A nanobody against the cyanophage Pam3 baseplate plug protein gp18

The binder covers a surface of the cyanophage Pam3 baseplate plug gp18 domain-containing protein made up of two loops, a few strand residues, and a C-terminal helix with its short tail. Much of this surface is nonpolar, with exposed backbone groups available for hydrogen bonds. The binder is a nanobody (VHH) of 119 residues.

Target sequence: MITISMTDANDFYESVIIDTVQFNLHFAWNDHSQSWSMDVRDSQNTDIVRGIALVPNFPLLHQYRRHAGLPGGEFVAVITSPVTGNEKIGRTDFITGKASMVYIPEAELNDIMASTV

Starting nanobody: ELQLVESGGGLVQAGGSLTVSCAASGFTIGLYRTGWSRQAPGKERELVAAIFLAVFINYADTVKGRFTISRDNAKNTLYLQMNSLKPEDTAMYYCAKQDVEGGEPYLYWGQGTQVTVSG

Folding the sequences together gives this model.
């Protein structure tokens, strides 16, 4: 599990290396919708997928698995507080530690799917 | 086709134990946040327990230490082990899967299984 660094800004990029491949993640806060979104871009900053809503505790790449160039694992915005199923991630939640952005490598994800919990 | 089917509810005496099961189809249960909610007559539906992946497990304070959520990925099945049952645990128990529509989270529910705890 890899923690993604988050910045205290409404709009920012994070470069990450996943399985020796660089991805550029673009995070944006929308004041109108009061929500975060993420774009996944390749190392040339070309869009792979745009406008992924940061729904907490949800497999963010699942519905996009047909898009070529996506990493084989999963991005998750994790909330550590009790969850009712309707939570949204607030503007500062990644800074205060209420939420964390993580990547789960494909091998780790496969191990989870092969086990009983 | 997405489906959640609960089973294992019934009548049990106070202090007893019961396991309810939720068989999932149409999705891989281990990839999604899934859990149990309950609703007693005239009450709001409340979260009882939830599990996401292997490590993100949550319980309502009212059941913590008495109930255990678990998952068998090979059977695509979610479980709730309920111990030290009390009359106030009497409710319809619903299995749920977190889903997303239009960027908004919602819960997909099963039909429920009745648990009745007699004093």
């Amino acid at each position: 599990m890899i923690t993604i660094s988050m910045t205290d800004a409404n709009d920012f990029y994070e470069s990450v290396i996943i399985d020796t491949v660089q991805f550029n993640l673009h995070f944006a806060w929308n004041d109108h919708s009061q929500s975060w979104s993420m774009d996944v871009r390749d190392s040339q900053n070309t869009d792979i997928v745009r406008g992924i809503a940061l729904v907490p505790n949800f497999p963010l790449l699942h519905q996009y698995r047909r898009h070529a160039g996506l990493p084989g694992g999963e991005f998750v915005a994790v909330i550590t507080s009790p969850v009712t199923g309707n939570e949204k991630i607030g503007r500062t939640d990644f800074i205060t530690g209420k939420a964390s952005m993580v990547y789960i490598p494909e091998a780790e994800l496969n191990d989870i799917m092969a086990s009983t919990v | 086709e997405l489906q959640l089917v609960e089973s294992g509810g019934g009548l049990v005496q106070a202090g007893g134990s019961l396991t309810v099961s939720c068989a999932a189809s149409g999705f891989t249960i281990g990839l999604y946040r899934t859990g149990w909610s309950r609703q007693a007559p005239g009450k709001e539906r409340e979260l009882v327990a939830a599990i996401f992946l292997a490590v993100f497990i949550n319980y309502a304070d009212t059941v913590k230490g008495r109930f255990t959520i678990s998952r068998d990925n090979a059977k695509n099945t979610l479980y709730l082990q309920m111990n030290s049952l009390k009359p106030e645990d009497t409710a319809m128990y619903y299995c749920a899967k977190q889903d997303v529509e239009g960027g908004e989270p919602y819960l997909y529910w099963g039909q429920g299984t009745q648990v009745t705890v007699s004093g």

The structures and binding effects described here all come from computation, and none has been measured. Residues are numbered sequentially along each chain, without an antibody numbering scheme.

In the starting design, the binder's Tyr32 and Phe52 lie against the target loop that carries Phe58 and Pro59. Other CDR1 and CDR2 residues meet the target helix at Ile112 and Met113, while the binder's framework hydrogen-bonds to the tail. CDR3 spans both target loops, from Val55 to Gly85 and Lys88. Each mutant is made from the best design so far, called the incumbent, and is compared with it.

1. V100Y replaces a CDR3 valine that rests on target Val55 and Phe58. The mutant is predicted to bind better and becomes the incumbent. Tyr100 keeps both contacts, reaches target Pro56 and hydrogen-bonds to its backbone, while the binder's Gln98 moves its own hydrogen bond from there to target Gly85. Tyrosine probably suits this spot because it offers a broad ring to the nonpolar side chains and a hydroxyl to the exposed backbone.

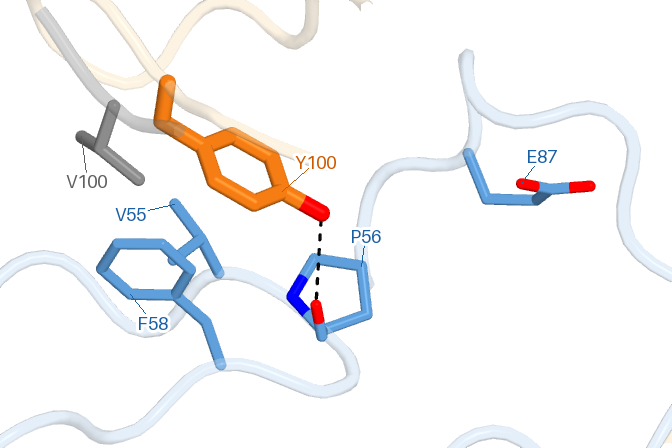
V100Y, with the old side chain in gray, the new one in orange, and target Val55, Pro56, Phe58 and Glu87 in blue. In every panel, a dashed line is a polar contact in that particular model; the description keeps to bonds found in a majority of the models.

2. R33I/A54F/Y100I/G103W alters all three CDRs. In the incumbent, Arg33 touches target Asn57 and Val83, Ala54 meets target Ile112, Tyr100 holds the patch around target Pro56, and Gly103 grazes target Val55 and Lys88. The combination is far inferior by the score. The mutant cannot be placed reliably on the target, so contacts offer no explanation and no single edit can be blamed.

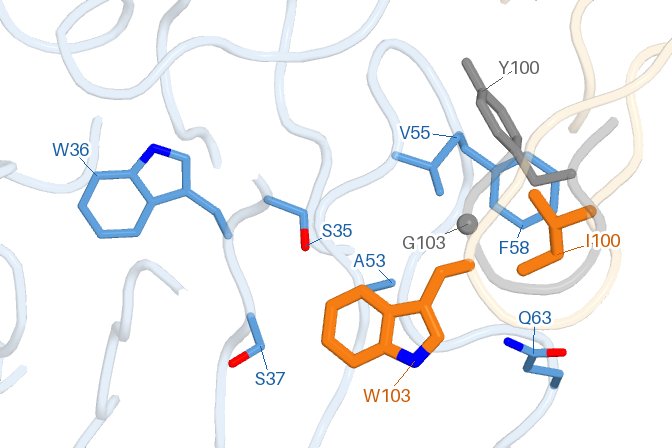
Y100I/G103W, shown with target residues including Trp36, Val55, Phe58 and Gln63.

3. Y100R puts a long, positively charged side chain where the binder's tyrosine covers target Val55, Pro56 and Phe58. Predicted binding is far worse. The nanobody adopts a different pose, in which Arg100 only brushes target Glu108. A flexible cation seems a poor substitute for a ring on this nonpolar patch.

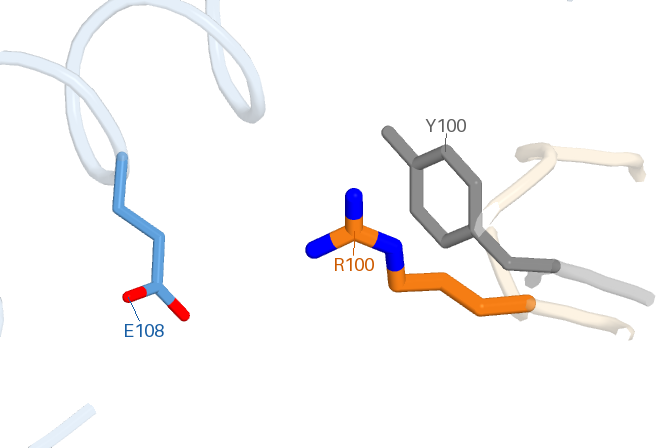
Y100R and target Glu108, with the incumbent laid onto the mutant's pose.

4. L31V shortens a CDR1 leucine that lies against target Pro59 and His62. By the score, the mutant is inferior. Val31 retains both partners and adds target Met113, but contacts along the helix rearrange: the binder's Arg71 gains backbone hydrogen bonds, while its Ala54 and Asn73 lose interactions with target Ile112. These mixed changes do not clearly explain the loss.

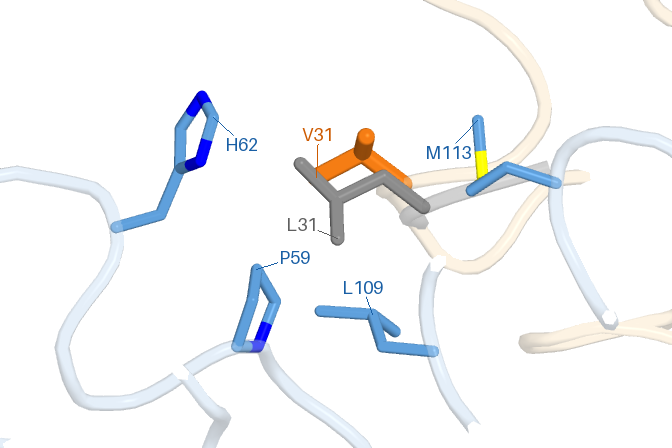
L31V beside target Pro59, His62, Leu109 and Met113.

5. L31R/I51P/F52S/I57L changes the same leucine and three CDR2 residues. Ile51 touches target Val117, Phe52 sits on target Asn57, Phe58 and Val76, and the binder's Ile57 has no consistent partner. This mutant is predicted to bind far worse, and no dependable pose emerges. Removing an aromatic ring, introducing a charge and restricting the backbone with proline could each contribute, but their effects cannot be separated.

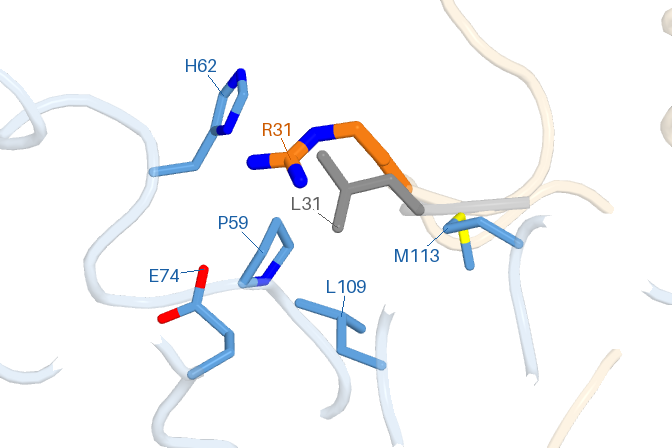
L31R near target Pro59, His62, Glu74, Leu109 and Met113, with the mutant laid onto the incumbent's pose.

6. Y100I, now alone, exchanges the tyrosine bonded to target Pro56 for a branched aliphatic residue. The result is far inferior by the score. Ile100 still touches target Val55 and Phe58 but neither contacts nor bonds to Pro56. The pose shifts, and the binder's Leu31 and Ala54 lose contacts too. Hydrophobicity alone appears insufficient at this position.

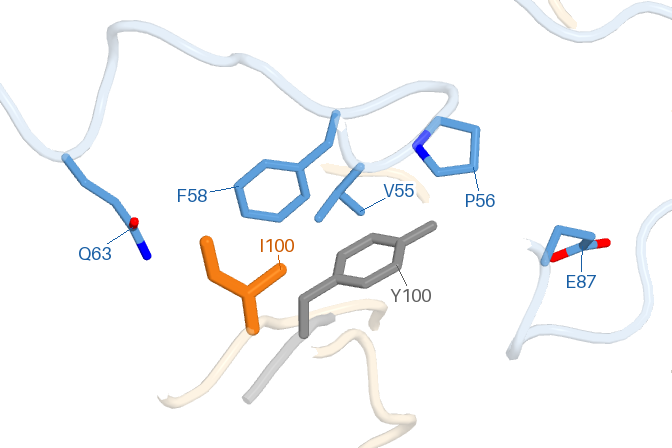
Y100I with target Val55, Pro56, Phe58, Gln63 and Glu87.

7. D99Y enlarges a CDR3 aspartate that makes only glancing contact with target Phe58. The mutant is predicted to bind far worse. Tyr99 finds no stable partner, the neighboring Gln98 loses its hold on target Gly85, and the binder's Ile51 leaves target Val117. The ring may disturb the shape of CDR3 while adding nothing to the interface.

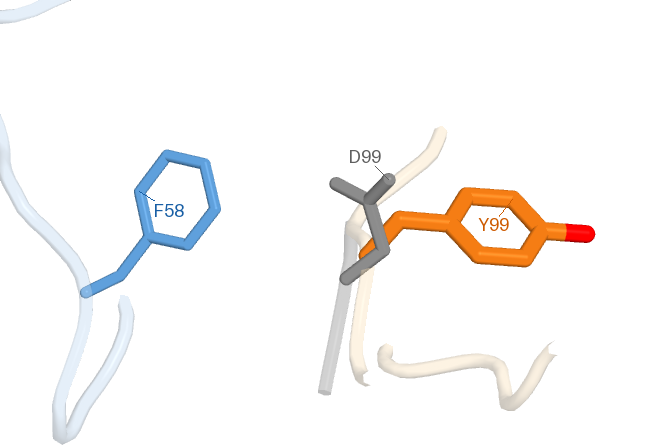
D99Y and target Phe58.

8. G30L adds a side chain to a CDR1 glycine at the edge of target Met113. By the score, this is far inferior to the incumbent. Leu30 reaches target Ile112 and Met113, but the binder's Leu31 comes off target Pro59 and His62, and its Ile51 off target Val117. The added bulk, or the loss of glycine's backbone freedom, probably displaces existing contacts.

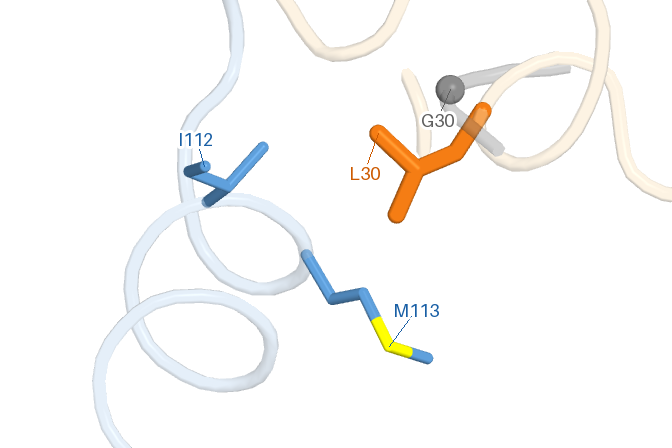
G30L next to target Ile112 and Met113.

9. A54L extends a CDR2 alanine that touches target Ile112. Predicted binding is essentially unchanged, and the incumbent stays. Leu54 keeps that contact and adds target Val117. There seems to be room for a larger residue beside the tail, but little to gain from filling it.

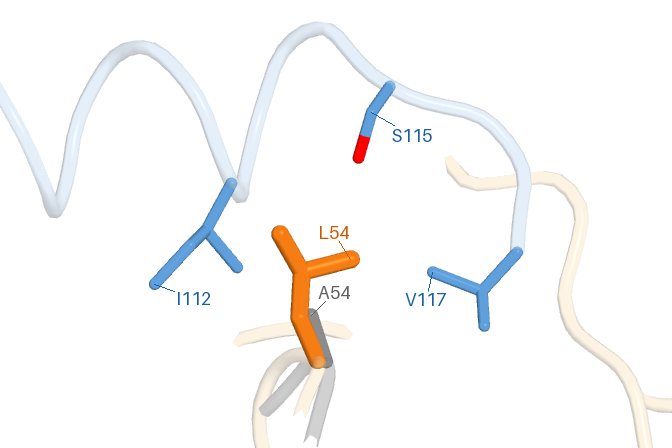
A54L with target Ile112, Ser115 and Val117.

10. P105Y replaces a CDR3 proline resting on target Asn86 and Lys88. The mutant is predicted to bind far worse. Tyr105 contacts target Val55, Pro56 and Asn86 and hydrogen-bonds to the Pro56 backbone, and the framework gains bonds to the helix. However, the binder's Leu47 loses target Val83 and Thr84, and its Ile51 loses target Val117. Those losses, perhaps with the loss of proline's rigidity, apparently outweigh the gains.

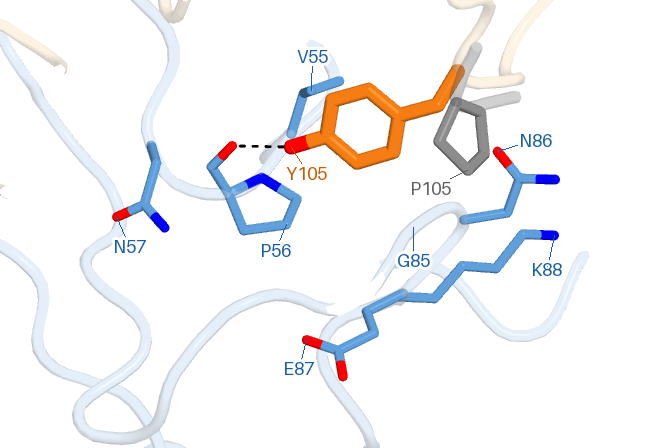
P105Y among target residues including Val55, Pro56, Asn86 and Lys88.

11. L53F places a ring where a CDR2 leucine meets target Ile104 and Ile112. It proves far inferior by the score. Phe53 keeps those partners and adds target Val76 and Leu109, while the binder's Leu31 loses target Pro59. The contacts hardly account for so large a drop, although a rigid ring may fit this nonpolar space less comfortably than leucine.

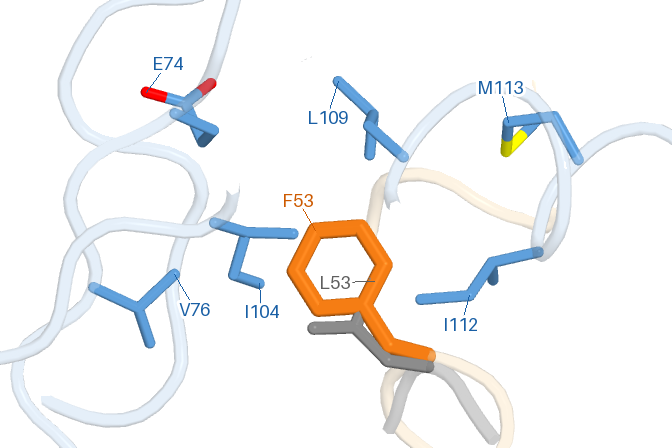
L53F with target residues including Val76, Ile104, Leu109 and Ile112.

12. F56N swaps a CDR2 phenylalanine lying on target Met1 and Val78 for a small amide. The two designs are about level by the score, so the edit is not carried forward. Asn56 gives up the nonpolar contacts and hydrogen-bonds to the backbone of target Ile79, which plausibly compensates.

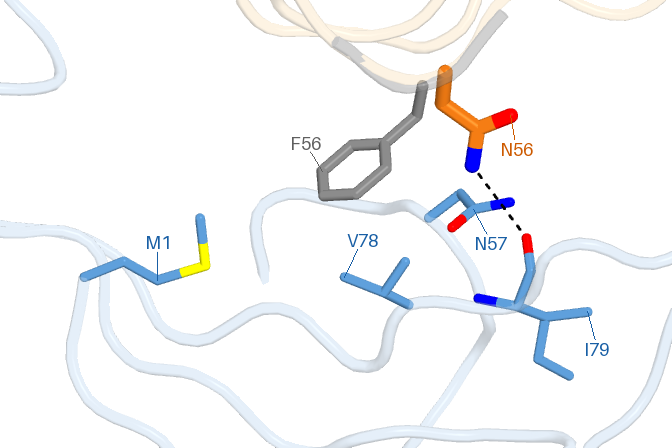
F56N near target Met1, Asn57, Val78 and Ile79.

13. L31F makes the CDR1 residue on target Pro59 and His62 aromatic. This mutant is superior by the score and becomes the incumbent, carrying V100Y/L31F. Phe31 keeps both contacts and extends to target Leu109 and Met113. Elsewhere, the binder's Asn58 and Arg71 gain hydrogen bonds, while its Ile51, Ala54 and Asn73 lose interactions. The ring may help by bridging loop and helix as far as target Leu109, which valine at this position does not reach.

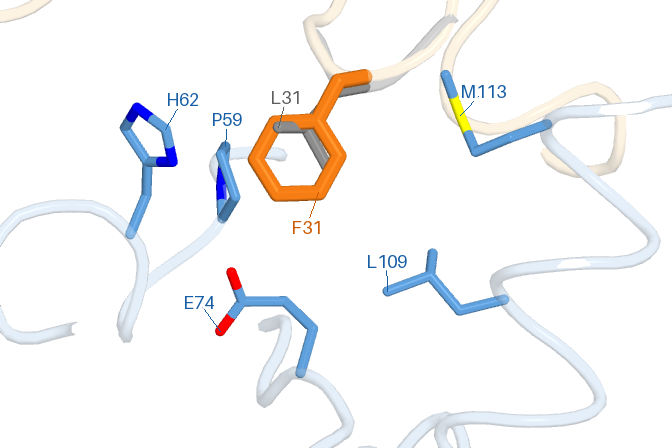
L31F with target Pro59, His62, Glu74, Leu109 and Met113.

14. F56Y adds a hydroxyl to the CDR2 ring that covers target Met1 and Val78. The mutant is predicted to bind worse. It takes a different pose, with Tyr56 against target Pro59 and Met113. Since asparagine is tolerated here, polarity alone is an unlikely cause, and the longer side chain may simply not fit the original site.

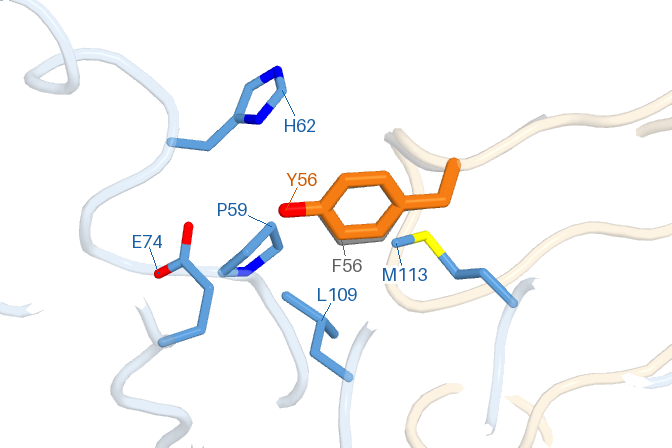
F56Y near target Pro59, His62, Glu74, Leu109 and Met113, with the incumbent laid onto the mutant's pose.

15. F31L/N58D/D99E/L107F restores leucine where Phe31 bridges the target's loop and helix, and makes three other changes. The binder's Asn58 touches target Thr80 and Val83 and bonds to the Thr80 backbone, its Asp99 skims target Phe58, and its Leu107 rests on target Gly85. The combination is predicted to bind better and becomes the incumbent. Leu31 touches only target Pro59 and His62, Asp58 keeps only target Val83, and Glu99 and Phe107 retain their predecessors' partners. The binder's Arg33 trades target Asn57 and a salt bridge with target Glu87 for contact and a backbone hydrogen bond with target Val83, and its Ile51 regains target Val117. This rearrangement may contribute, but no individual edit can be credited.

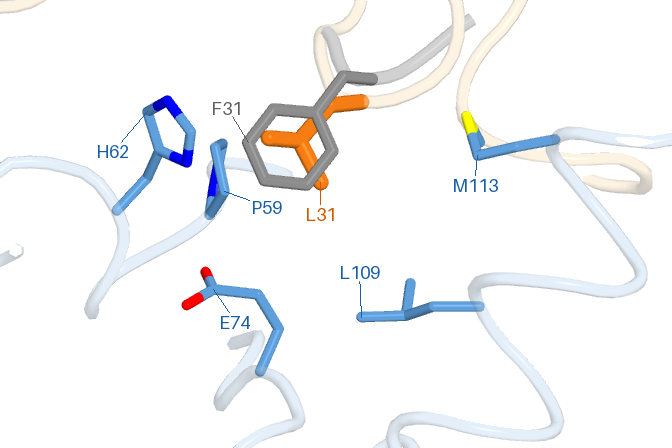
F31L beside target Pro59, His62, Glu74, Leu109 and Met113.

16. Y100P substitutes proline for the tyrosine spanning target Val55, Pro56 and Phe58. By the score, the mutant is far inferior. Pro100 touches only target Phe58. The binder's Gln98 switches its hydrogen bond from target Gly85 back to Pro56, and its Arg33 loses the bond to target Val83. Proline probably covers too little of the patch and may also constrain CDR3.

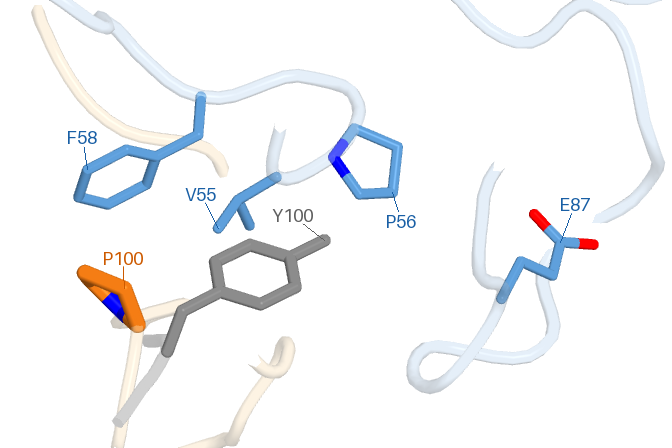
Y100P with target Val55, Pro56, Phe58 and Glu87.

17. Y100L puts leucine in place of the same tyrosine, with its hydrogen bond to target Pro56. Binding is predicted to be far worse. Like isoleucine, Leu100 reaches target Val55 and Phe58 but misses Pro56, and the binder's Arg33 comes away from target Val83. New contacts elsewhere apparently cannot make up for the missing ring and hydroxyl.

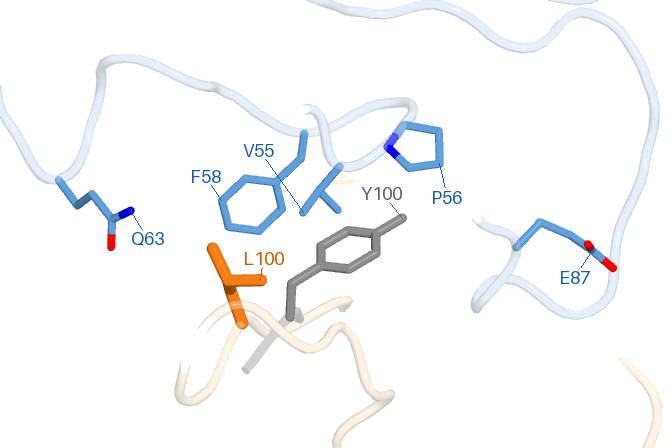
Y100L alongside target Val55, Pro56, Phe58, Gln63 and Glu87.

18. Y32F/A54T/D58N/Y100A changes Tyr32, which lies on target Phe58, Pro59 and His62, along with Ala54 on target Ile112, Asp58 on target Val83, and Tyr100 around target Pro56. The mutant is inferior by the score. Phe32 keeps the same partners, Thr54 adds target Val117, Asn58 only grazes target Ser81, and Ala100 misses target Pro56. Losing Tyr100 is a plausible cause, though it is not isolated here. The contacts do not explain why the drop is smaller than for the single replacements of that tyrosine.

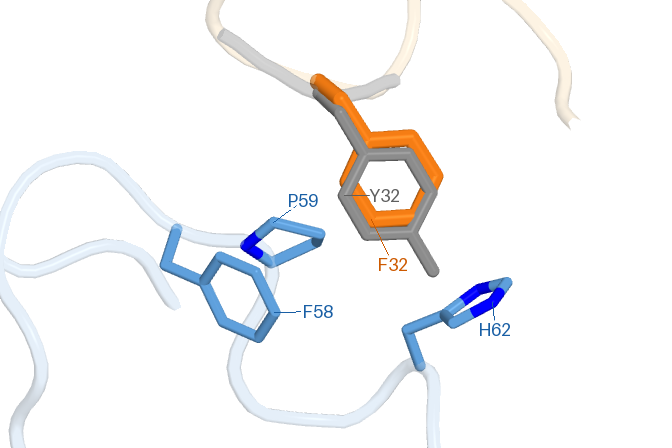
Y32F against target Phe58, Pro59 and His62.

The best design overall is mutant 15, which differs from the start by N58D/D99E/V100Y/L107F. It is predicted to bind far better than the starting nanobody, and its interface is modelled with confidence.

Final sequence: ELQLVESGGGLVQAGGSLTVSCAASGFTIGLYRTGWSRQAPGKERELVAAIFLAVFIDYADTVKGRFTISRDNAKNTLYLQMNSLKPEDTAMYYCAKQEYEGGEPYFYWGQGTQVTVSG

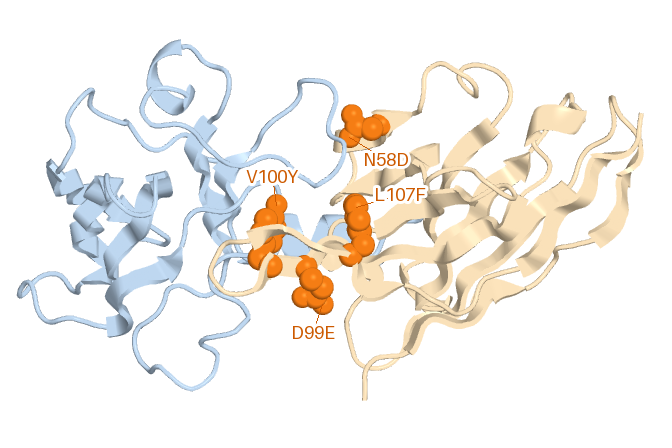
The final complex, with the target in pale blue, the binder in pale orange, and side chains that differ from the start as orange spheres.

The predictions most clearly favor tyrosine at binder position 100, where it covers target Val55, Pro56 and Phe58 and hydrogen-bonds to the backbone. Valine is inferior there by the score, and isoleucine, leucine, proline and arginine are far inferior. The same target loop carries the binder's aromatic Tyr32 and Phe52, although neither is edited alone. At binder position 31, the predictions favor a large nonpolar residue: phenylalanine is superior to leucine as a single edit and valine is inferior. The best design has leucine, and phenylalanine remains untested in that background.

Around this core, the favored design hydrogen-bonds to exposed target backbone, using Arg33 and Gln98 at target Val83 and Gly85, and framework Arg71 and Asn73 along the helix and tail. Its Glu104 forms a salt bridge with target Lys88. The binder's Asp58, Glu99 and Phe107 are supported only as a group. There is some latitude in CDR2, where position 54 accepts leucine and position 56 accepts asparagine, though not tyrosine.

The predictions argue against added bulk in the form of G30L, L53F, D99Y or P105Y. Three of these edits create new contacts, yet all cost contacts elsewhere and are expected to bind far worse. On this surface, a larger side chain is best judged by its effect on the whole interface, across both target loops, the helix and the tail.